A binder for this site on the Rap1a immunity protein domain-containing protein from Betaproteobacteria faces a mixed surface: helices that set charged side chains beside nonpolar ones, and a neighbouring loop bearing serines and a glutamate. It must cover the greasy patches while compensating polar groups for the water they lose.

Target sequence: MKLFRIIPLIIGAVLLSQANAFAQSDLPKNDASTAALVELCKNLNDTDAQNFCFGFGEGVYQTYLANRNAKQKPSICFSSEAGTREVILQEFLAWNQSNPQFNQERAAKTLVRFFEARYPCK

Starting antibody Fv: VH: QVQLQQSGDDLVKPGASVKLSCKASGYTFTDYNMDWIKQRPGQGLEWIGRIDPKNGEIYYNEIFKGKATLTVDISSSTAYIQLSSLSSEDSAVYFCARRGDLTPLPAYWGQGTSVTVSS VL: DIQMTQSPASLSASVGETVTITCRTSGDITVFLAWYQQKQGKSPQLLVYNTNTLADGVPSRFSGSGSVTQYTLKISSLQPEDFGNYYCQHNNRSPYTFGGGTKVEIK

Backbone model:
């Protein structure tokens, strides 16, 4: 009666999940770790990796803005001294080399730590 | 390809002002900040400040506030530094420098302009 | 303001030797440090940024390391063109101060 048309998609999803596990060697793994993001972002000649890397970083920042209480002092303050997204990416990669203790944490949390460390408010 | 051509050397009197130029070519002038750096004879480098030609925002080293004034002319792709109330301490080579593509720090330098303040 | 202290102020070395120049900072600059080379009568040239990233065209005999408040520039197998002055600069926060310089001379 009703569920059997959905079952073929479930079987296909399982096979796609296994194929995705093998394909994850060149793309971000299905973990949200800092280490996974850093390895992706190091691929400077891979356009898909770079687009994901910049999109993820922008998404983290926009989420910070969207959840901010406007009556509280901000913790991230970009200025015109901030470089381009390409400069900021290089700064993040360099910062991460000195901060390996965060490699197993969520990449989004680590990016916020980086933004707060690099672009603090007075 | 990036080139920064600075104005010729100046000999000036104490108490006067001088305006030095830095003409940029080989890139989109408004896309990159410009730094100014001072080097006294036989001495090291001093960072004077940075100007964003897109919006005119300036970041001064506090020790140069009141001494140096940074400006740009977008139409001629030229950055300027004006030095006021000159004294012997202002005798130096002044460099303009554009940031690198992947660093906000100076990567492309002008040839420098020597300012000599006669006593 | 962050103060930058270079050591040594000068050193003498022969072609083929390895030298190390140190830059100490008065505050934590994380890893945002660059190295410049300036030959007599010339403009400075960027060698290294973000501690250990070589600028374009810089030979691999140059290397940078360090973190927090202590940074080094290493020049392996010195060549005749490597003699000159070397400066560090931080990129942590304005003002972006330079070190006092290290003169590298032929022994």
């Amino acid at each position: 009666m009703k569920l059997f048309r959905i079952i073929p998609l479930i079987i296909g999803a399982v096979l796609l999940s296994q194929a995705n596990a093998f394909a994850q060697s060149d793309l971000p793994k299905n973990d949200a770790s800092t280490a996974a993001l850093v390895e992706l972002c190091k691929n400077l000649n891979d356009t898909d990796a770079q687009n994901f890397c910049f999109g993820f970083g922008e998404g983290v920042y926009q989420t910070y803005l969207a959840n901010r209480n406007a009556k509280q002092k901000p913790s991230i303050c970009f200025s015109s001294e901030a470089g381009t997204r390409e400069v900021i990416l290089q700064e993040f990669l360099a910062w991460n080399q000195s901060n390996p203790q965060f490699n197993q944490e969520r990449a989004a949390k680590t990016l916020v730590r980086f933004f707060e460390a690099r672009y603090p408010c007075k | 390809q990036v080139q920064l051509q600075q104005s010729g050397d100046d000999l000036v009197k104490p108490g006067a002002s001088v305006k030095l130029s830095c003409k940029a070519s080989g890139y989109t002038f408004t896309d990159y900040n410009m730094d100014w750096i001072k080097q006294r004879p036989g001495q090291g480098l001093e960072w004077i400040g940075r100007i964003d030609p897109k919006n005119g925002e300036i970041y001064y080293n506090e020790i140069f506030k009141g001494k140096a004034t940074l400006t740009v002319d977008i139409s001629s792709s030229t950055a300027y530094i004006q030095l006021s109330s000159l004294s012997s301490e202002d005798s130096a080579v002044y460099f303009c420098a554009r940031r690198g593509d992947l660093t906000p720090l100076p990567a492309y330098w002008g040839q420098g302009t020597s300012v000599t303040v006669s006593s | 303001d962050i103060q930058m202290t270079q050591s040594p102020a000068s050193l003498s070395a022969s072609v083929g030797e390895t030298v190390t120049i140190t830059c100490r900072t008065s505050g934590d600059i994380t890893v945002f440090l660059a190295w410049y080379q300036q030959k007599q009568g010339k403009s400075p040239q960027l060698l290294v940024y973000n501690t250990n990233t070589l600028a374009d065209g810089v030979p691999s005999r140059f290397s940078g390391s360090g973190s927090v408040t202590q940074y080094t520039l290493k020049i392996s197998s010195l060549q005749p063109e490597d003699f000159g002055n070397y400066y560090c600069q931080h990129n942590n926060r304005s003002p972006y101060t330079f070190g006092g310089g290290t003169k590298v001379e032929i022994k």

Residues are numbered sequentially along each chain, with the antibody's marked heavy or light. All structures and outcomes here are computed, so each verdict rests on a predicted interface and not on an experiment.

Problem: What is the predicted effect of light p.Val31Lys/p.Asn50Tyr on complex formation with the target?

Solution: Complex formation is predicted to be strongly disfavoured, so the start remains the running best. Light Val31 in CDR-L1 and light Asn50 in CDR-L2 both rest against target Ala94, whereas the mutant cannot be placed reliably. Larger side chains may crowd this helix, though the pair does not separate their effects.

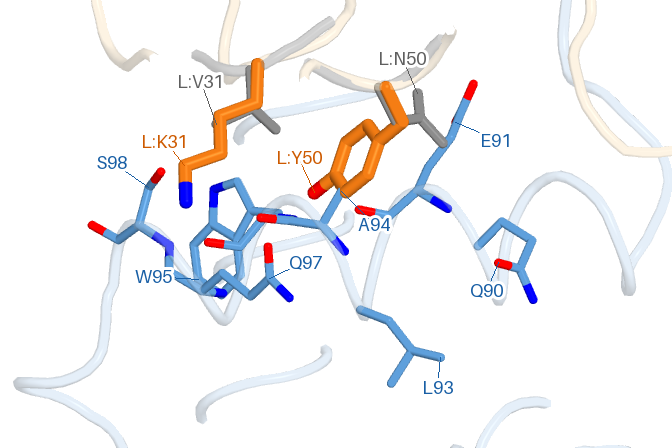
Light p.Val31Lys/p.Asn50Tyr is laid onto the earlier pose, with old side chains gray, new ones orange and target residues, including Ala94 and Gln97, blue. These views use one predicted model apiece and draw its polar contacts as dashes; some don't hold up in repeat predictions, and the text doesn't count them.

Problem: How does heavy p.Asn33His/light p.Asn91Asp fare compared with the running best?

Solution: It is predicted to fare far worse. Heavy Asn33 in CDR-H1 grazes target Ser80, and light Asn91 in CDR-L3 makes a backbone hydrogen bond to target Arg118. The mutant has no dependable pose. The new aspartate might repel nearby target Glu91, but either edit could be responsible.

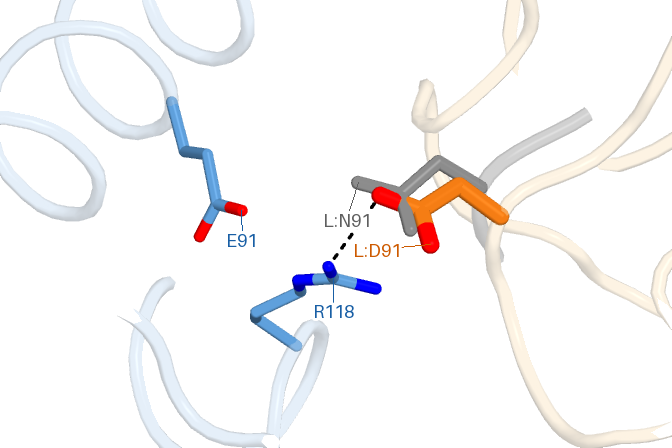
Light p.Asn91Asp is shown with target Glu91 and Arg118.

Problem: Is heavy p.Leu102Phe predicted to bind less well than the running best?

Solution: Yes, weaker binding is predicted. Heavy Leu102 in CDR-H3 lies against target Gln90. Phenylalanine reaches target Glu86 as well, but the pose shifts, suggesting that the ring fits only at a cost to the wider interface.

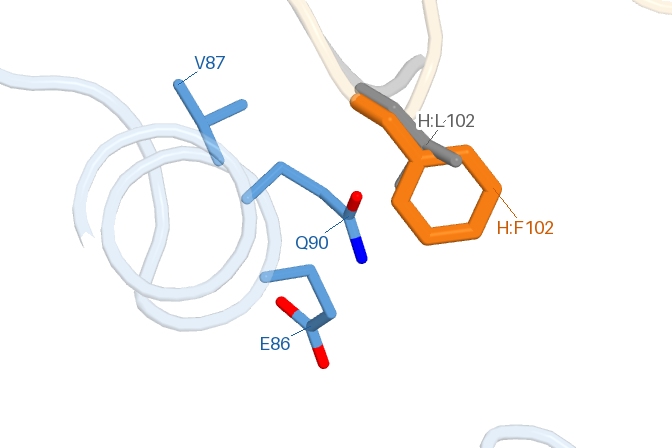
Heavy p.Leu102Phe is shown with target Glu86, Val87 and Gln90.

Problem: What is heavy p.Leu102Val expected to do to binding strength, if anything?

Solution: It is expected to weaken it. Leucine's contact with target Gln90 gives way to an uncertain placement. Since both a smaller and a larger replacement lose, leucine's particular reach and shape probably matter.

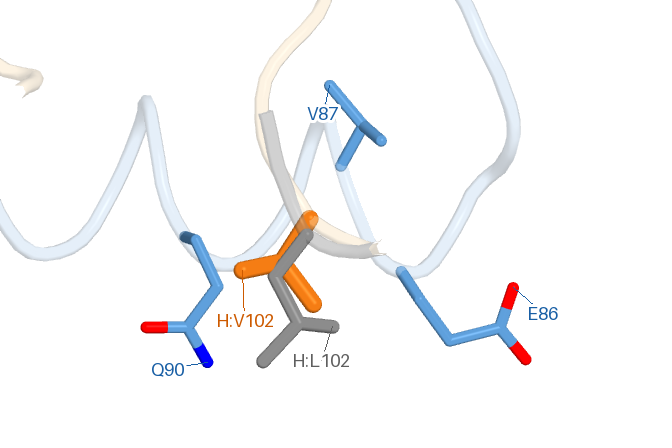
Heavy p.Leu102Val appears beside target Glu86, Val87 and Gln90.

Problem: Does light p.Val31Tyr reduce predicted binding to the target?

Solution: Yes, predicted binding falls sharply. Valine sits against target Ala94, while tyrosine yields no trustworthy pose. Alanine lets a partner approach its helix closely, so there may be little room here, which would also fit the earlier lysine mutant.

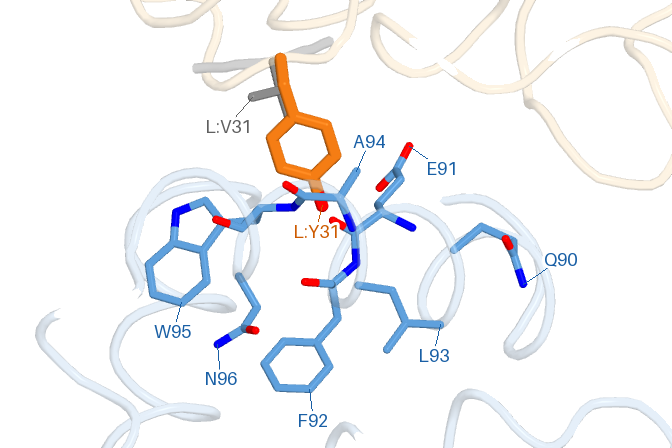
Light p.Val31Tyr is laid onto the earlier pose near target Gln90, Glu91, Ala94 and Trp95.

Problem: What does light p.Ser94Asp do to computed affinity?

Solution: It lowers predicted affinity. Light Ser94 in CDR-L3 only brushes target Glu81, and the mutant's placement is unclear. Repulsion between two neighbouring carboxylates is a plausible cause.

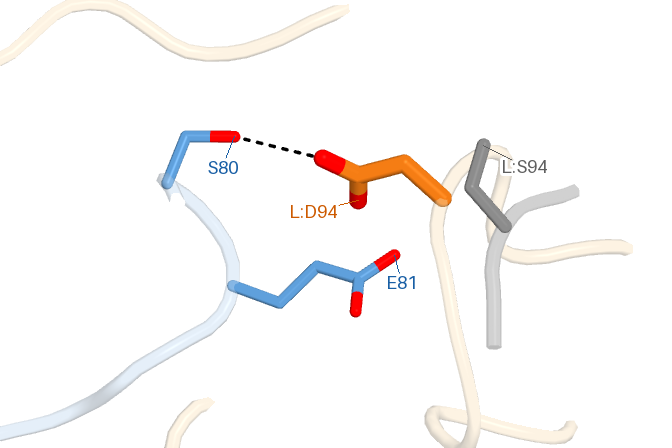
Light p.Ser94Asp is shown with target Ser80 and Glu81.

Problem: What outcome would you predict for complex formation with light p.Phe32Val?

Solution: Complex formation is predicted to be heavily disfavoured. Light Phe32 in CDR-L1 lies against target Glu91 and Arg118; with valine, no reliable arrangement emerges. An aromatic face can cover long side chains and attract arginine's charge, which valine probably cannot match.

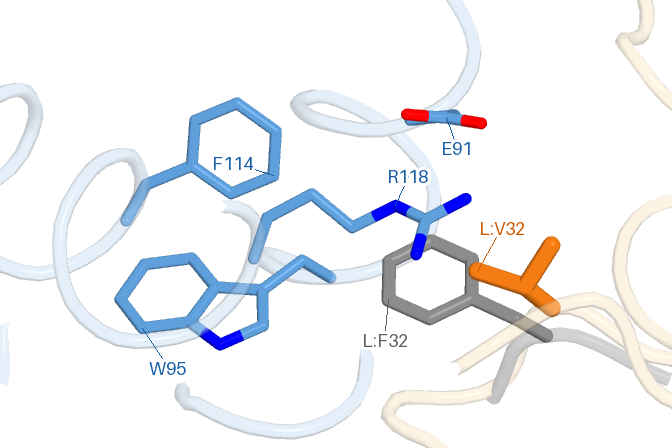
Light p.Phe32Val is laid onto the earlier pose among target Glu91, Trp95, Phe114 and Arg118.

Problem: How does light p.Asn92Val fare against the running best?

Solution: It fares far better in the prediction and becomes the running best. This CDR-L3 position hydrogen-bonds to target Arg118 through its backbone both before and after, and the pose shifts. Branched valine may favour a useful loop shape, but the contact itself does not explain the gain.

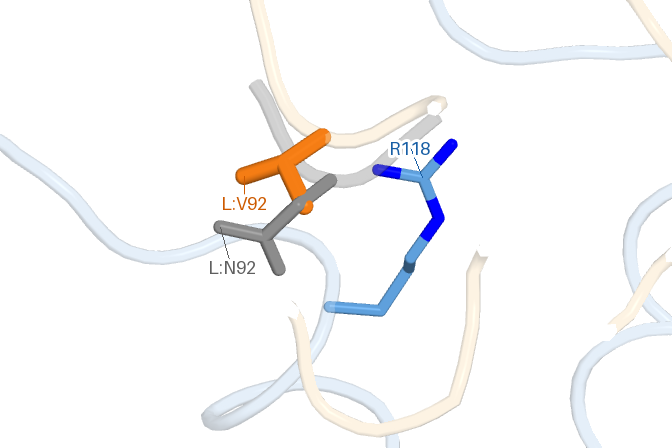
Light p.Asn92Val appears beside target Arg118.

Problem: Is weaker binding predicted for heavy p.Glu57Asp?

Solution: No, comparable binding is predicted, and glutamate stays. Heavy Glu57 in CDR-H2 hydrogen-bonds to target Ser80, which the shorter aspartate scarcely reaches. That bond apparently contributes little.

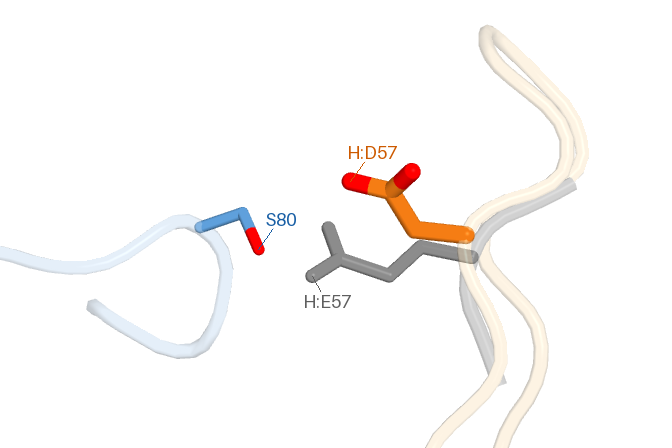
Heavy p.Glu57Asp is shown with target Ser80.

Problem: What, if anything, is heavy p.Asp101Glu expected to do to binding strength?

Solution: Probably nothing, according to the prediction, so aspartate stays. Heavy Asp101 in CDR-H3 skims target Val87, and glutamate skims target Thr84 too. Lengthening the side chain while keeping its charge seems to matter little at so marginal a contact.

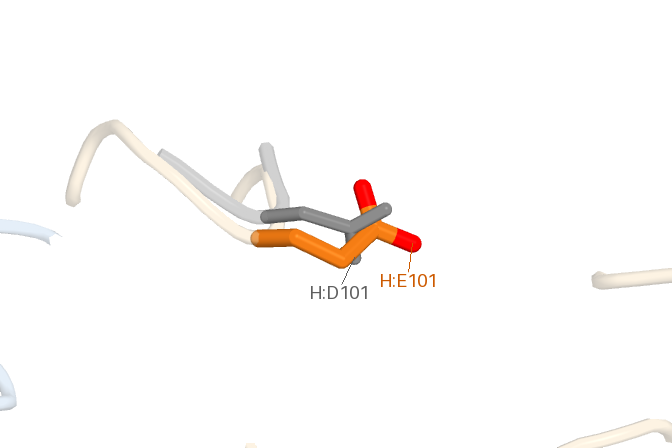
Heavy p.Asp101Glu is shown with no target residue close enough to draw.

Problem: Is heavy p.Tyr59Lys predicted to reduce binding?

Solution: Yes, it reduces modelled binding. Heavy Tyr59 in CDR-H2 hydrogen-bonds to target Ser80 and leans on target Glu81. Lysine keeps only the latter contact, and the pose moves. A complementary charge seems a poor substitute for the ring and its hydroxyl.

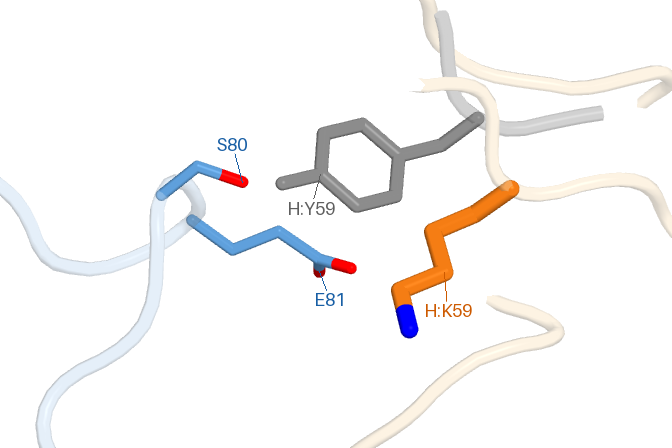
Heavy p.Tyr59Lys appears with target Ser80 and Glu81.

Problem: What does light p.Thr30Arg do to predicted affinity for the target?

Solution: It greatly lowers computed affinity. Light Thr30 in CDR-L1 touches target Trp95, whereas the mutant cannot be positioned with confidence. Arginine may be too bulky here, or its charge may be unwelcome near target Arg118.

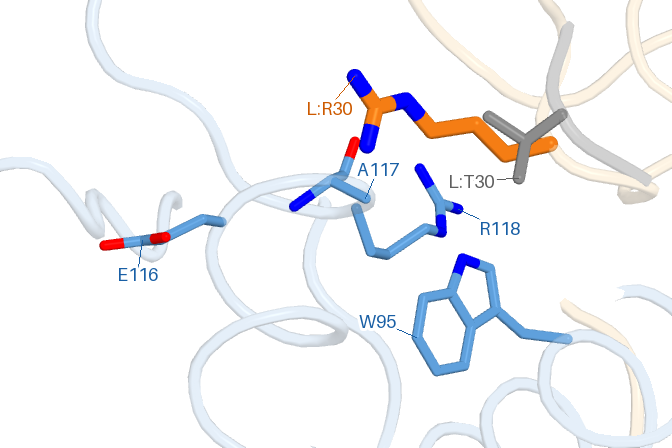
Light p.Thr30Arg is laid onto the earlier pose near target Trp95, Glu116, Ala117 and Arg118.

Problem: How is heavy p.Pro104Leu/light p.Thr30Gln predicted to affect complex formation?

Solution: Complex formation is predicted to be favoured, and both edits join the running best. In CDR-H3, heavy Leu104 keeps proline's contact with target Val87 and adds target Ala82 and Gly83. Light Gln30 trades target Trp95 for Ala117, touching it and hydrogen-bonding to its backbone. A hydrogen bond from light Asn91 to target Glu91 is lost. Broader nonpolar cover and a neutral amide could each help, but neither edit is isolated.

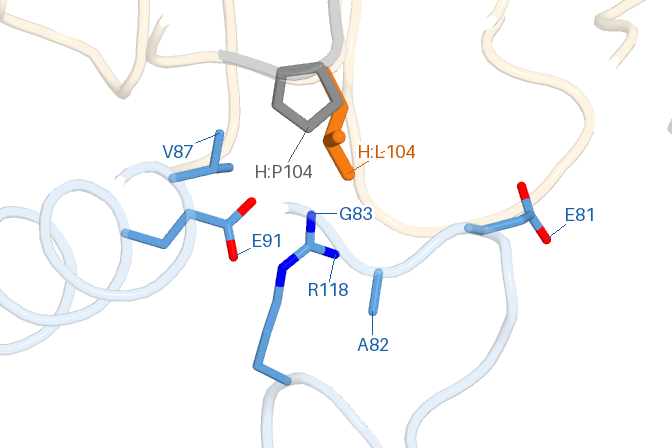
Heavy p.Pro104Leu is shown with target residues including Ala82, Gly83 and Val87.

Problem: How does the heavy p.Leu105Asn mutant compare with the running best?

Solution: It is predicted to fare better and is carried forward. Neither residue at this CDR-H3 position makes lasting contact with the target, so the effect is presumably indirect. Heavy Asn33 gains a hydrogen bond to the backbone of target Ser80, heavy Asp52 settles against that serine, and heavy Arg50 forms a salt bridge with target Glu81. Heavy Leu104 loses touch with target Gly83.

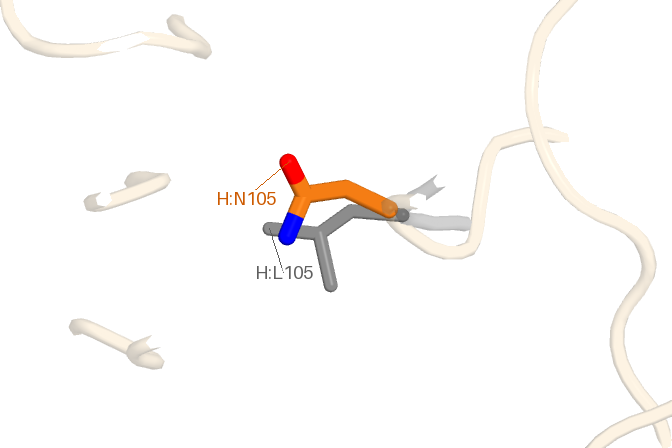
Heavy p.Leu105Asn is shown with no target residue near enough to appear.

Problem: Is heavy p.Asp101Lys/light p.Tyr96His expected to bind less well than the running best?

Solution: Yes, weaker binding is expected, and neither edit is kept. Heavy Lys101 grazes target Val87, as aspartate does. Light Tyr96 in CDR-L3 rests on target Glu81 and hydrogen-bonds to it, while histidine hardly reaches it. Target Arg118 gains a hydrogen bond from light Asn91 but loses the backbone bond from light Val92. Losing the tyrosine may be the main cost, though the lysine could contribute.

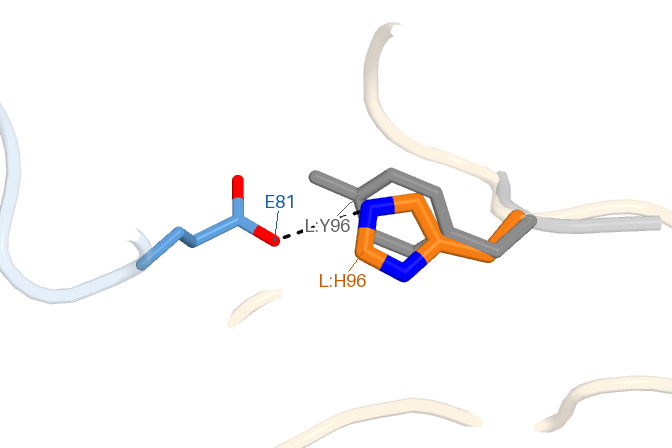
Light p.Tyr96His appears beside target Glu81.

The overall best design carries heavy p.Pro104Leu/p.Leu105Asn and light p.Thr30Gln/p.Asn92Val. It is predicted to be far better than the start, with a confidently modelled interface.

Final sequence: VH: QVQLQQSGDDLVKPGASVKLSCKASGYTFTDYNMDWIKQRPGQGLEWIGRIDPKNGEIYYNEIFKGKATLTVDISSSTAYIQLSSLSSEDSAVYFCARRGDLTLNPAYWGQGTSVTVSS VL: DIQMTQSPASLSASVGETVTITCRTSGDIQVFLAWYQQKQGKSPQLLVYNTNTLADGVPSRFSGSGSVTQYTLKISSLQPEDFGNYYCQHNVRSPYTFGGGTKVEIK

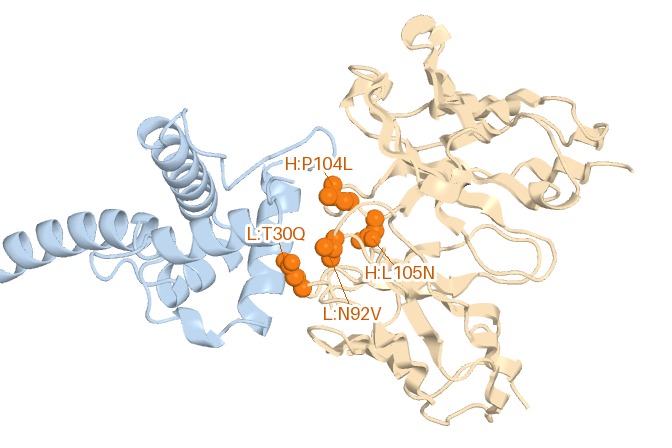
The final complex shows the target in pale blue and the binder in pale orange, with side chains that differ from the start as orange spheres.

Along the target's helices, the predictions favour compact light Val31 and Asn50 against Ala94, and aromatic light Phe32 against Glu91, Trp95 and Arg118. Light residues 91 and 92 hold target Arg118 through backbone bonds, with valine preferred to asparagine at 92. Leucine suits heavy 102, finally beside target Glu86. Nonpolar heavy Leu104 on target Val87 and neutral light Gln30 at target Ala117 are favoured as a pair.

At the target's Ser80 and Glu81 loop, the predictions favour tyrosines at heavy 59 and probably light 96, a salt bridge from heavy Arg50, and indirect support from polar heavy Asn105. They argue against bulk at light 31, arginine at light 30, an acid at light 94, shrinking light Phe32, resizing heavy Leu102 and exchanging heavy Tyr59 for lysine.